# Changes to a minibinder against an XdhC/CoxF maturation factor

The target is the xanthine and CO dehydrogenases maturation factor, XdhC/CoxF family, from Planktothrix tepida.

Target sequence: MQAGKSIILVTSFDAAFPYLLTSEHPIPVSDQIFIETLEPPPTLLIIGAGHIGEKLAKIADFMGFQIVIQDSRPEFTSPERFPPNSLIFNQSIATVLQQLTSPKNLYIALVTRGYEYDIEALKSILNINLPYQYIGMIGSQKRIQVVYKALQNCGIYSHQLQPIHSPIGLDIGALTPEEIAISIAAELIQVYRSKR

Starting binder: GLRRRIRRELIRYYARKIRRTRKDIRWLRRLYNRFKKRLKKAKGGDSKIVSNLKIALEAFEYAIERLEKKLKRYKKIYKALKR

This is the structural model for those sequences.
Amino acid sequence: MQAGKSIILVTSFDAAFPYLLTSEHPIPVSDQIFIETLEPPPTLLIIGAGHIGEKLAKIADFMGFQIVIQDSRPEFTSPERFPPNSLIFNQSIATVLQQLTSPKNLYIALVTRGYEYDIEALKSILNINLPYQYIGMIGSQKRIQVVYKALQNCGIYSHQLQPIHSPIGLDIGALTPEEIAISIAAELIQVYRSKR
Amino acid sequence: GLRRRIRRELIRYYARKIRRTRKDIRWLRRLYNRFKKRLKKAKGGDSKIVSNLKIALEAFEYAIERLEKKLKRYKKIYKALKR
């Protein structure tokens, strides 16, 4: 699906065929046809395919996000762990970012296994001035400060870090990966709805 | 023929979509109920946590509503294919 464009799908009941899947011309409307207009979804790029990333992908898919997963470890990116139609990348974060179109509805969740990966991810994202609606980063305040200090030592300015939701997610006293994923999804929807 | 084979494949596809959607709705409703109880226990405590729990419950409702609309649509298509 091309970014920023609506697509119309037609399902014909009388033929038992999804006729539109073989045609691009306008389809006459009748009680034997089911028509859907598909608006381009917001995109959620999840960096980190651990337990939190897995649960977040599931929940955000239910909320209407197009899911993109990145993790350099092949054993964490098996397709069955993620919603159907998810885009899954084992390539570097820089490579993944080059392949994304620049949609104005890009949301980025950093749910990596360690602060080293957060530093690499944010350097990649911030150095290319990628337009985004949301960046959130998992971690304790101590971990966040380690990441921000390292980035500032690499020439990233404080104003580039200001918009980042850190720690990621609404404070709901979340403890389990599912609860943490829910707190993140709630924050994503809050931001998404504030910009509609 | 080909038309009948495609119809049978679509019937199976939508049957699977219905089953998966029902399972997902049940899962979300269980989480919703758990967080609703958590909100009741949190009343009188940290007002920020209470406010955020209400926002999280609204996000659950949004997700459930989306899935219930999909389920209704899949059921309609499935019934039409079975005729």

All structures and outcomes here are computed predictions, and none has been measured.

## 1. Positions 6, 63 and 66

What I to V at position 6, A to F at 63 and R to L at 66 produce is much weaker predicted binding. Binder V6 still meets target F17. The new ring at 63 reaches target I59, A185 and I189 but leaves F62, while leucine at 66 cannot make arginine's hydrogen bond to that residue's backbone. Crowding or the lost bond could be responsible. The starting design remains the running best.

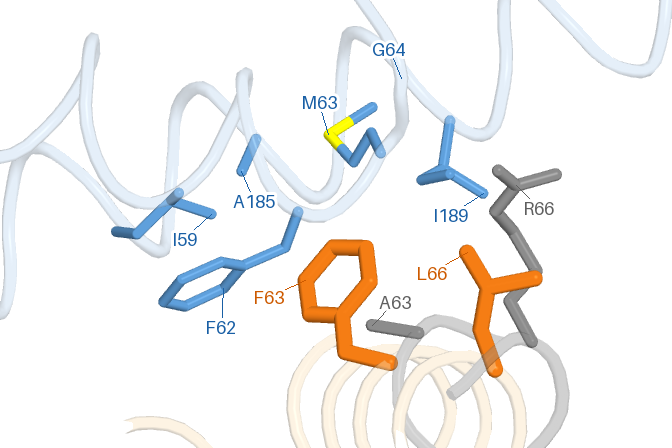
A to F at 63 and R to L at 66 near target F62, M63 and I189, with old side chains gray, new ones orange and target residues blue. Only one of the repeated predictions is pictured each time, with dashes for its possible hydrogen bonds; the text counts only contacts that most of the models share.

## 2. Positions 70 and 73

As far as predicted binding goes, K to F at position 70 with R to M at 73 is about neutral. Binder F70 only grazes target E36. M73 still rests against target F34 but gives up the salt bridge to E36, which suggests that this charge pair matters little. Neither change is kept.

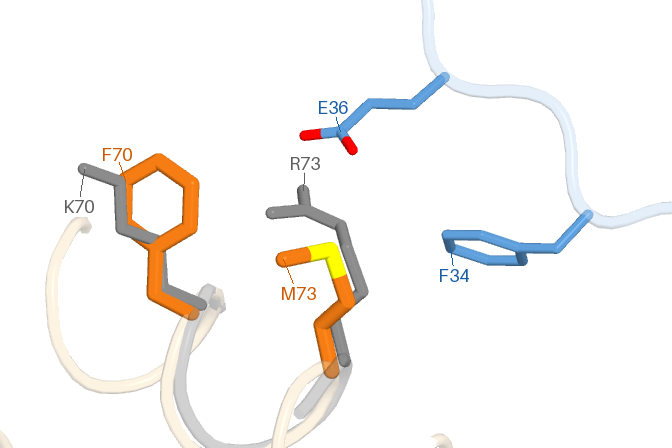
R to M at 73 and K to F at 70 beside target F34 and E36.

## 3. Positions 53, 59 and 63

With L to F at position 53, A to G at 59 and A to L at 63 installed, the binder is predicted to be far inferior. Binder F53 retains target I172, but G59 loses target A186, and L63 trades target F62 for I189. Glycine tends to destabilize helices, and leucine may be too large for 63. The candidate is dropped.

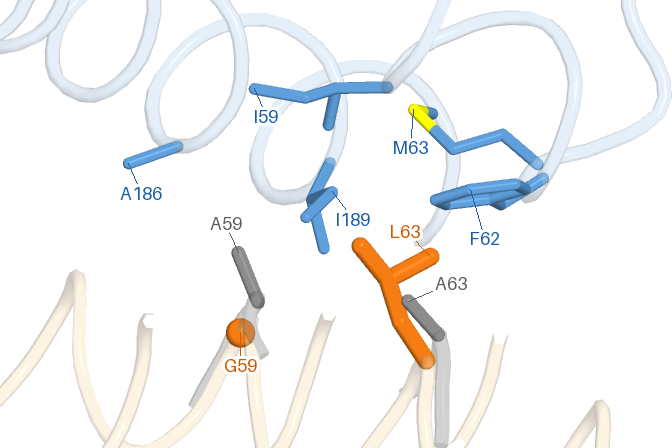
A to L at 63 and A to G at 59 near target F62, M63, A186 and I189.

## 4. Positions 31, 49 and 62

If L to F at position 31, I to K at 49 and Y to I at 62 are engineered in, the target is expected to find the binder a tighter partner. In the first helix, binder F31 adds target E178 to its contact with I182, and binder R34 switches its salt bridge from target E178 to E179.

In the second helix, K49 only skims the target's loop around I172, and binder I62 keeps target I189 while releasing M63 and R193. The broader ring at 31 may improve the fit, though no change is isolated. All three carry forward as the running best.

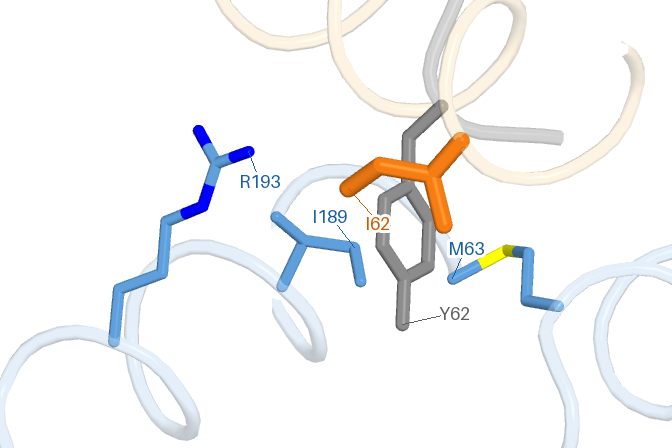
Y to I at 62 beside target M63, I189 and R193.

## 5. Positions 38 and 53

It is through R to H at position 38 and L to V at 53 that the binder is modified, and its predicted affinity falls. Histidine, shorter and mostly uncharged, replaces the salt bridge to target E179 with a hydrogen bond to the I172 backbone. V53 still touches target I172, but the binder shifts, and its R34 and F35 also lose E179. Leaving that acid unpaired is a plausible cost. The running best stands.

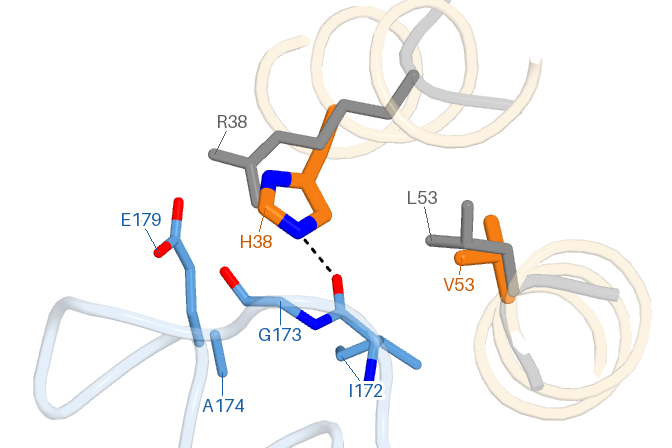
R to H at 38 and L to V at 53 near target I172, G173 and E179.

## 6. Positions 59 and 66

What A to L at position 59 and R to M at 66 produce is weaker modelled binding. Binder L59 adds target A185 and A186, but M66 cannot hydrogen-bond to the backbone of target D61 and F62 as arginine does. The binder moves, bringing its D46 near the like charge of target D171. The added hydrophobic contact apparently fails to compensate, and both changes are discarded.

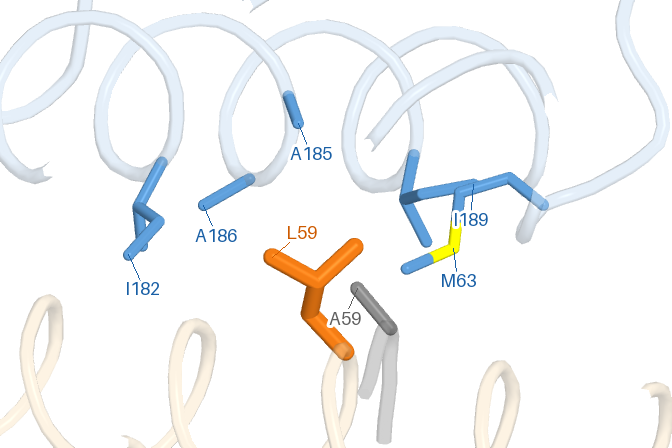
A to L at 59 among target M63, A185 and A186.

## 7. Positions 60 and 76

For predicted binding, F to L at position 60 with K to A at 76 is beneficial. Binder L60 meets target I182 just as phenylalanine does, and position 76 has no lasting contact either way. The gains lie in the first helix: binder W27 reaches target E178, F31 reaches E179, and R38 hydrogen-bonds to the G173 backbone. A smaller residue at 60 may let that helix settle closer, although the changes are not separated. This candidate becomes the running best.

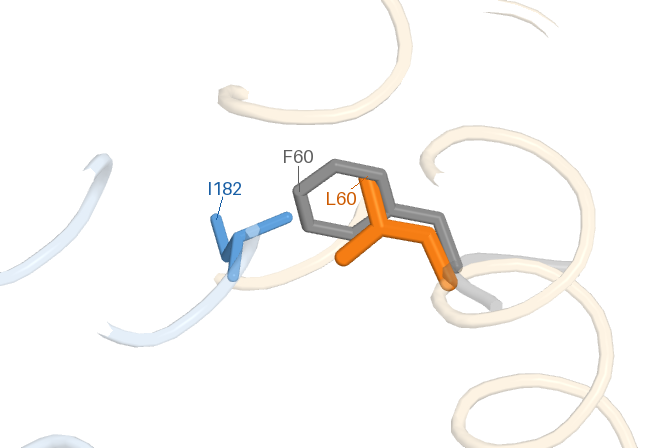
F to L at 60 beside target I182.

## 8. Positions 3, 24 and 28

With R to P at position 3, D to Q at 24 and L to Y at 28 installed, the model predicts a far inferior binder. Position 3 is off the interface, and Q24 has only a faint hold on target F62. Binder Y28 reaches target I59 and F62, while binder W27 loses both, along with target K58. The tyrosine may be displacing the tryptophan. Nothing is carried forward.

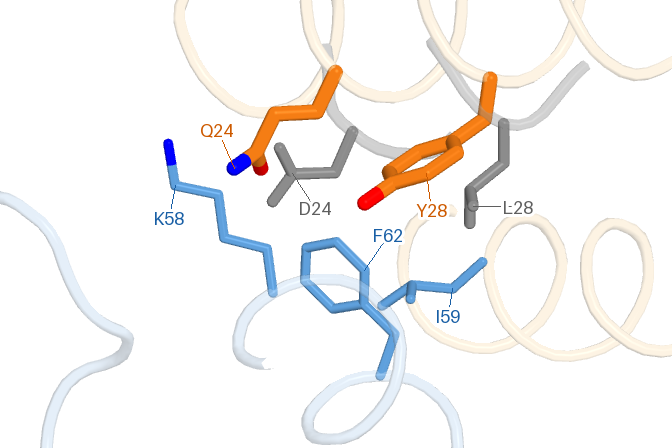
L to Y at 28 and D to Q at 24 near target K58, I59 and F62.

## 9. Positions 10, 34 and 73

If L to A at position 10, R to K at 34 and R to M at 73 are introduced, the target is expected to find an essentially unchanged partner. Position 10 makes no lasting contact, and binder K34 preserves the salt bridge to target E179. M73 forfeits the bridge to target E36, again at little apparent cost. The running best is retained.

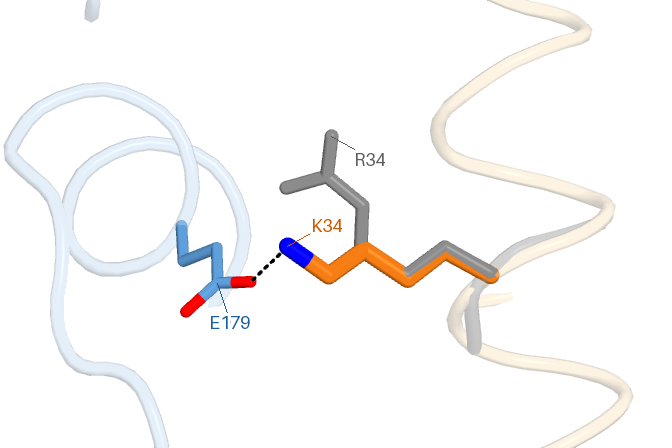
R to K at 34 beside target E179.

## 10. Positions 28 and 34

The binder is modified through L to K at position 28 and R to N at 34, and its predicted affinity falls sharply. Binder K28 only brushes target F62, and uncharged N34 cannot form a salt bridge with target E179. Binder W27 again loses target K58, I59 and F62, suggesting that leucine at 28 helps seat it. The candidate is set aside.

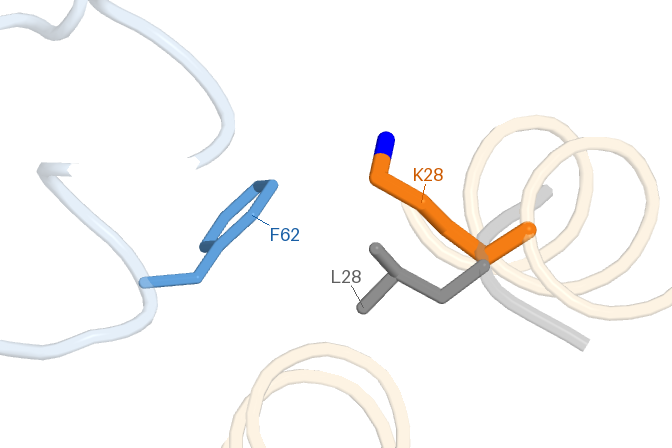
L to K at 28 beside target F62.

## 11. Positions 35, 62 and 77

What F to W at position 35, I to T at 62 and I to F at 77 produce is weaker predicted binding. Binder W35 keeps target I172, E179 and I182, but binder R38 loses its bond to target G173 and A56 loses I172, perhaps because the larger ring crowds that loop. The smaller, polar T62 lets go of target I189, and position 77 stays out of contact. None is adopted.

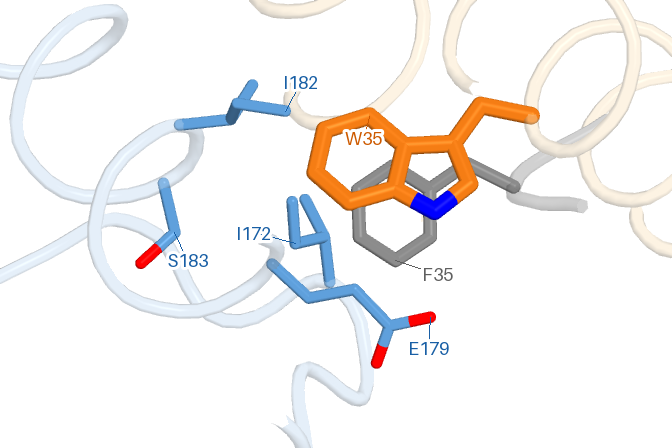
F to W at 35 among target I172, E179 and I182.

## 12. Positions 24, 35 and 59

As far as predicted binding goes, combining D to K at position 24, F to K at 35 and A to L at 59 is severely detrimental. The binder cannot be placed reliably, so its new contacts are unknown. Putting a charge where binder F35 covers target I172 and I182 is a likely problem, but the other changes may contribute. The running best stands.

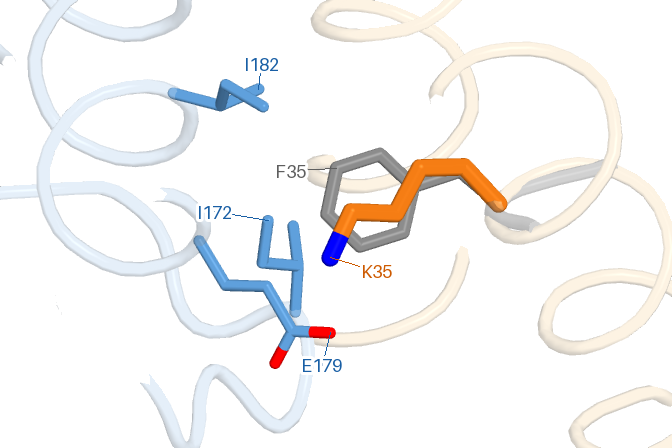
F to K at 35, overlaid on the earlier design's pose, near target I172, E179 and I182.

## 13. Positions 35 and 63

With F to L at position 35 and A to F at 63 installed, the binder is expected to prove far inferior. Binder L35 keeps target I172 but loses E179 and I182. Binder F63 leaves target F62 for I59, M63, I182 and A185. The binder shifts, and its W27 moves from the patch around target F62 to I182. Bulk at 63 may be forcing a poorer arrangement, though the smaller residue at 35 could be as costly. Both are dropped.

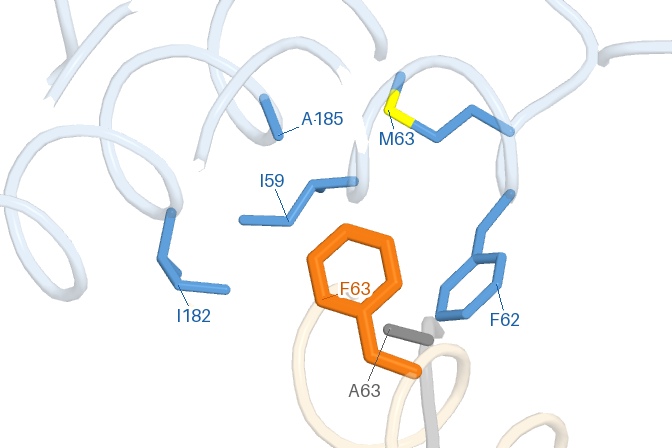
A to F at 63 among target I59, F62, M63, I182 and A185.

## 14. Positions 10 and 34

If L to A at position 10 and R to K at 34 are engineered in, the target should find the binder much the same partner, according to the model. Binder A10 is off the interface, and K34 pairs with target E179. This is candidate 9 with R73 left intact, so the matching outcome indicates that R73 adds little. The running best is unchanged.

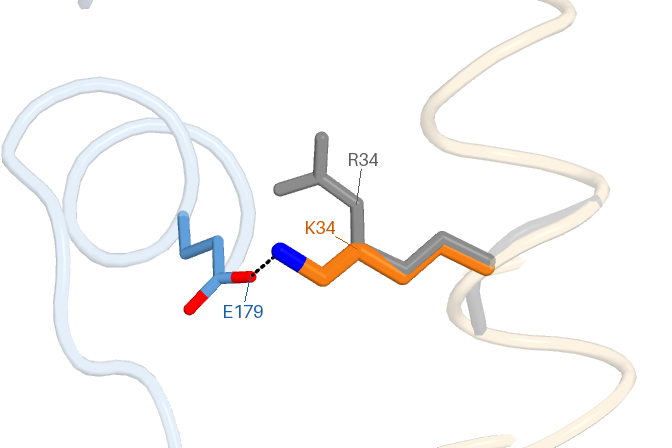
R to K at 34 next to target E179.

## 15. Positions 49, 55 and 58

The binder is modified through K to M at position 49, I to V at 55 and E to Y at 58, and its predicted affinity holds roughly steady. Binder M49 lies against target D171 and I172, while the shorter V55 keeps L170 and A186 but loses Q190. Binder Y58 exchanges a salt bridge with target R193 for a hydrogen bond and contact with I189. Gains and losses may cancel, and the changes are not kept.

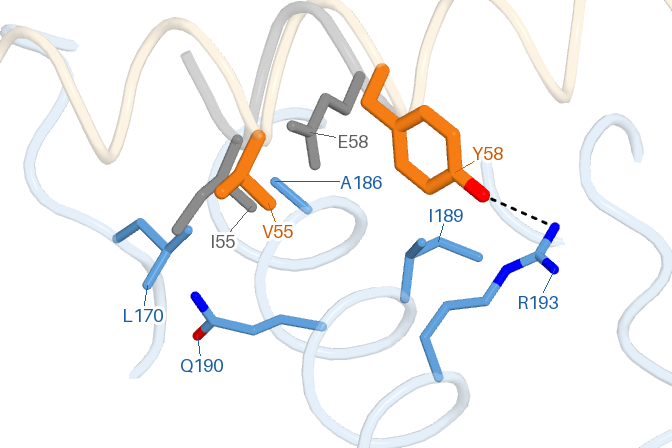
I to V at 55 and E to Y at 58 near target L170, A186, I189, Q190 and R193.

## 16. Positions 27 and 59

What W to F at position 27 and A to S at 59 produce is practically unaltered predicted binding. Binder F27 covers target K58, I59, F62 and E178 as tryptophan does, so a smaller aromatic seems sufficient. Binder S59 fits against target M63, A186 and I189, although binder I62 loses I189. The running best stays.

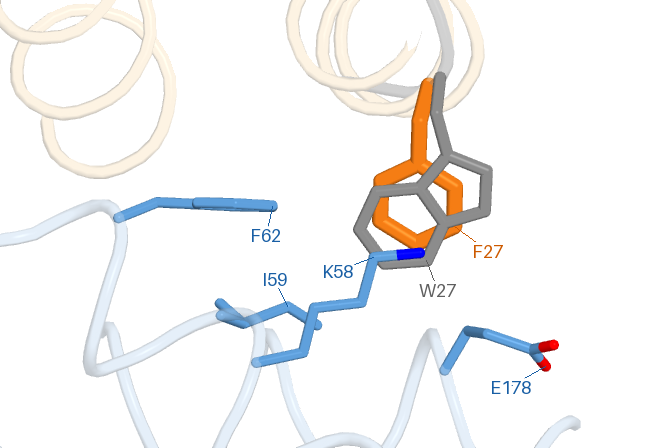
W to F at 27 beside target K58, I59, F62 and E178.

## 17. Positions 28, 56 and 73

For predicted binding, L to M at position 28, A to W at 56 and R to W at 73 are together strongly detrimental. No dependable placement of the binder emerges, so contacts cannot explain the result. Binder A56 sits against target I172, where tryptophan may not fit, but the loss of L28 is also a suspect. The candidate is discarded.

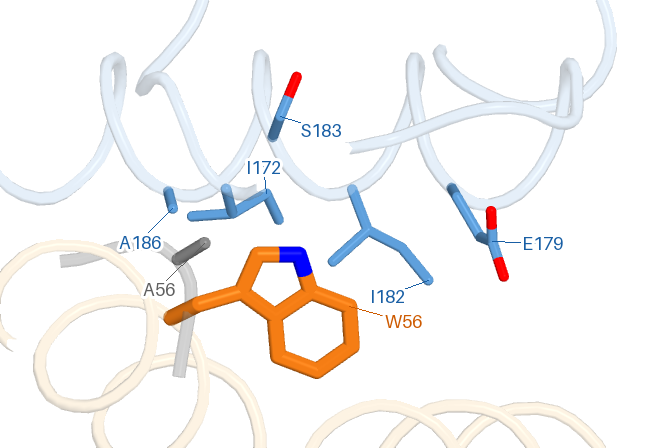
A to W at 56 near target I172, I182 and A186.

## 18. Positions 35 and 60

With F to L at position 35 and L to F at 60 installed, the predicted result is a far inferior binder. Binder L35 retains target I182 but loses I172 and E179. Restoring F60 keeps I182, yet the contacts of binder W27 with target E178 and F31 with E179, gained in candidate 7, disappear. Swapping ring and leucine evidently does not preserve the fit, and neither change is kept.

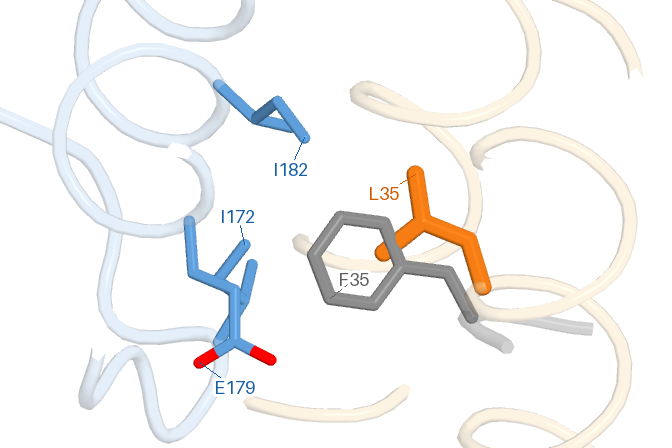
F to L at 35 among target I172, E179 and I182.

## What the predictions favor

The best design overall is candidate 7, predicted to bind far better than the start, with a confidently modelled interface. It carries L to F at 31, I to K at 49, F to L at 60, Y to I at 62 and K to A at 76.

Final binder: GLRRRIRRELIRYYARKIRRTRKDIRWLRRFYNRFKKRLKKAKGGDSKKVSNLKIALEALEIAIERLEKKLKRYKAIYKALKR

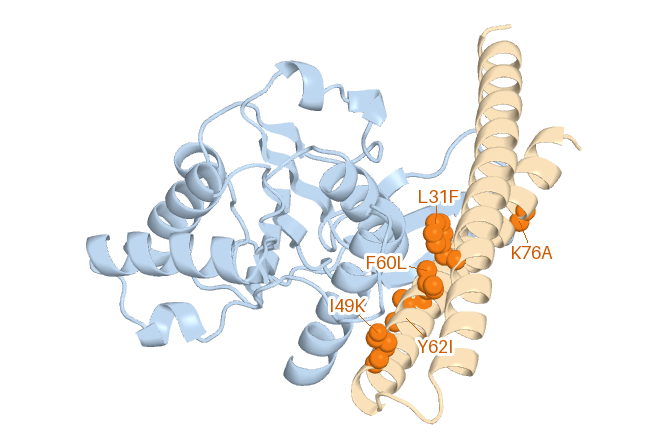
The final complex, with the target pale blue, the binder pale orange and side chains that differ from the start as orange spheres.

Because changes come in groups, these preferences are inferences. Around target F62, the predictions favor an aromatic at binder position 27, leucine at 28 and arginine at 66 to bond with the backbone. Around target I172 and I182, they favor phenylalanine at 31 and 35 with leucine at 53 and 60. Target E179 is best met by arginine or lysine at 34 and arginine at 38. Binder N52, which hydrogen-bonds to the backbone of target D171, is untested.

The predictions favor small residues at binder positions 56, 59 and 63, with hydrophobic side chains at 55 and 62 facing target L170 and I189. Positions 10 and 73 appear tolerant. They argue against bulk at those small positions, glycine at 59, replacing L28 or F35, and removing the positive charges at 34, 38 or 66.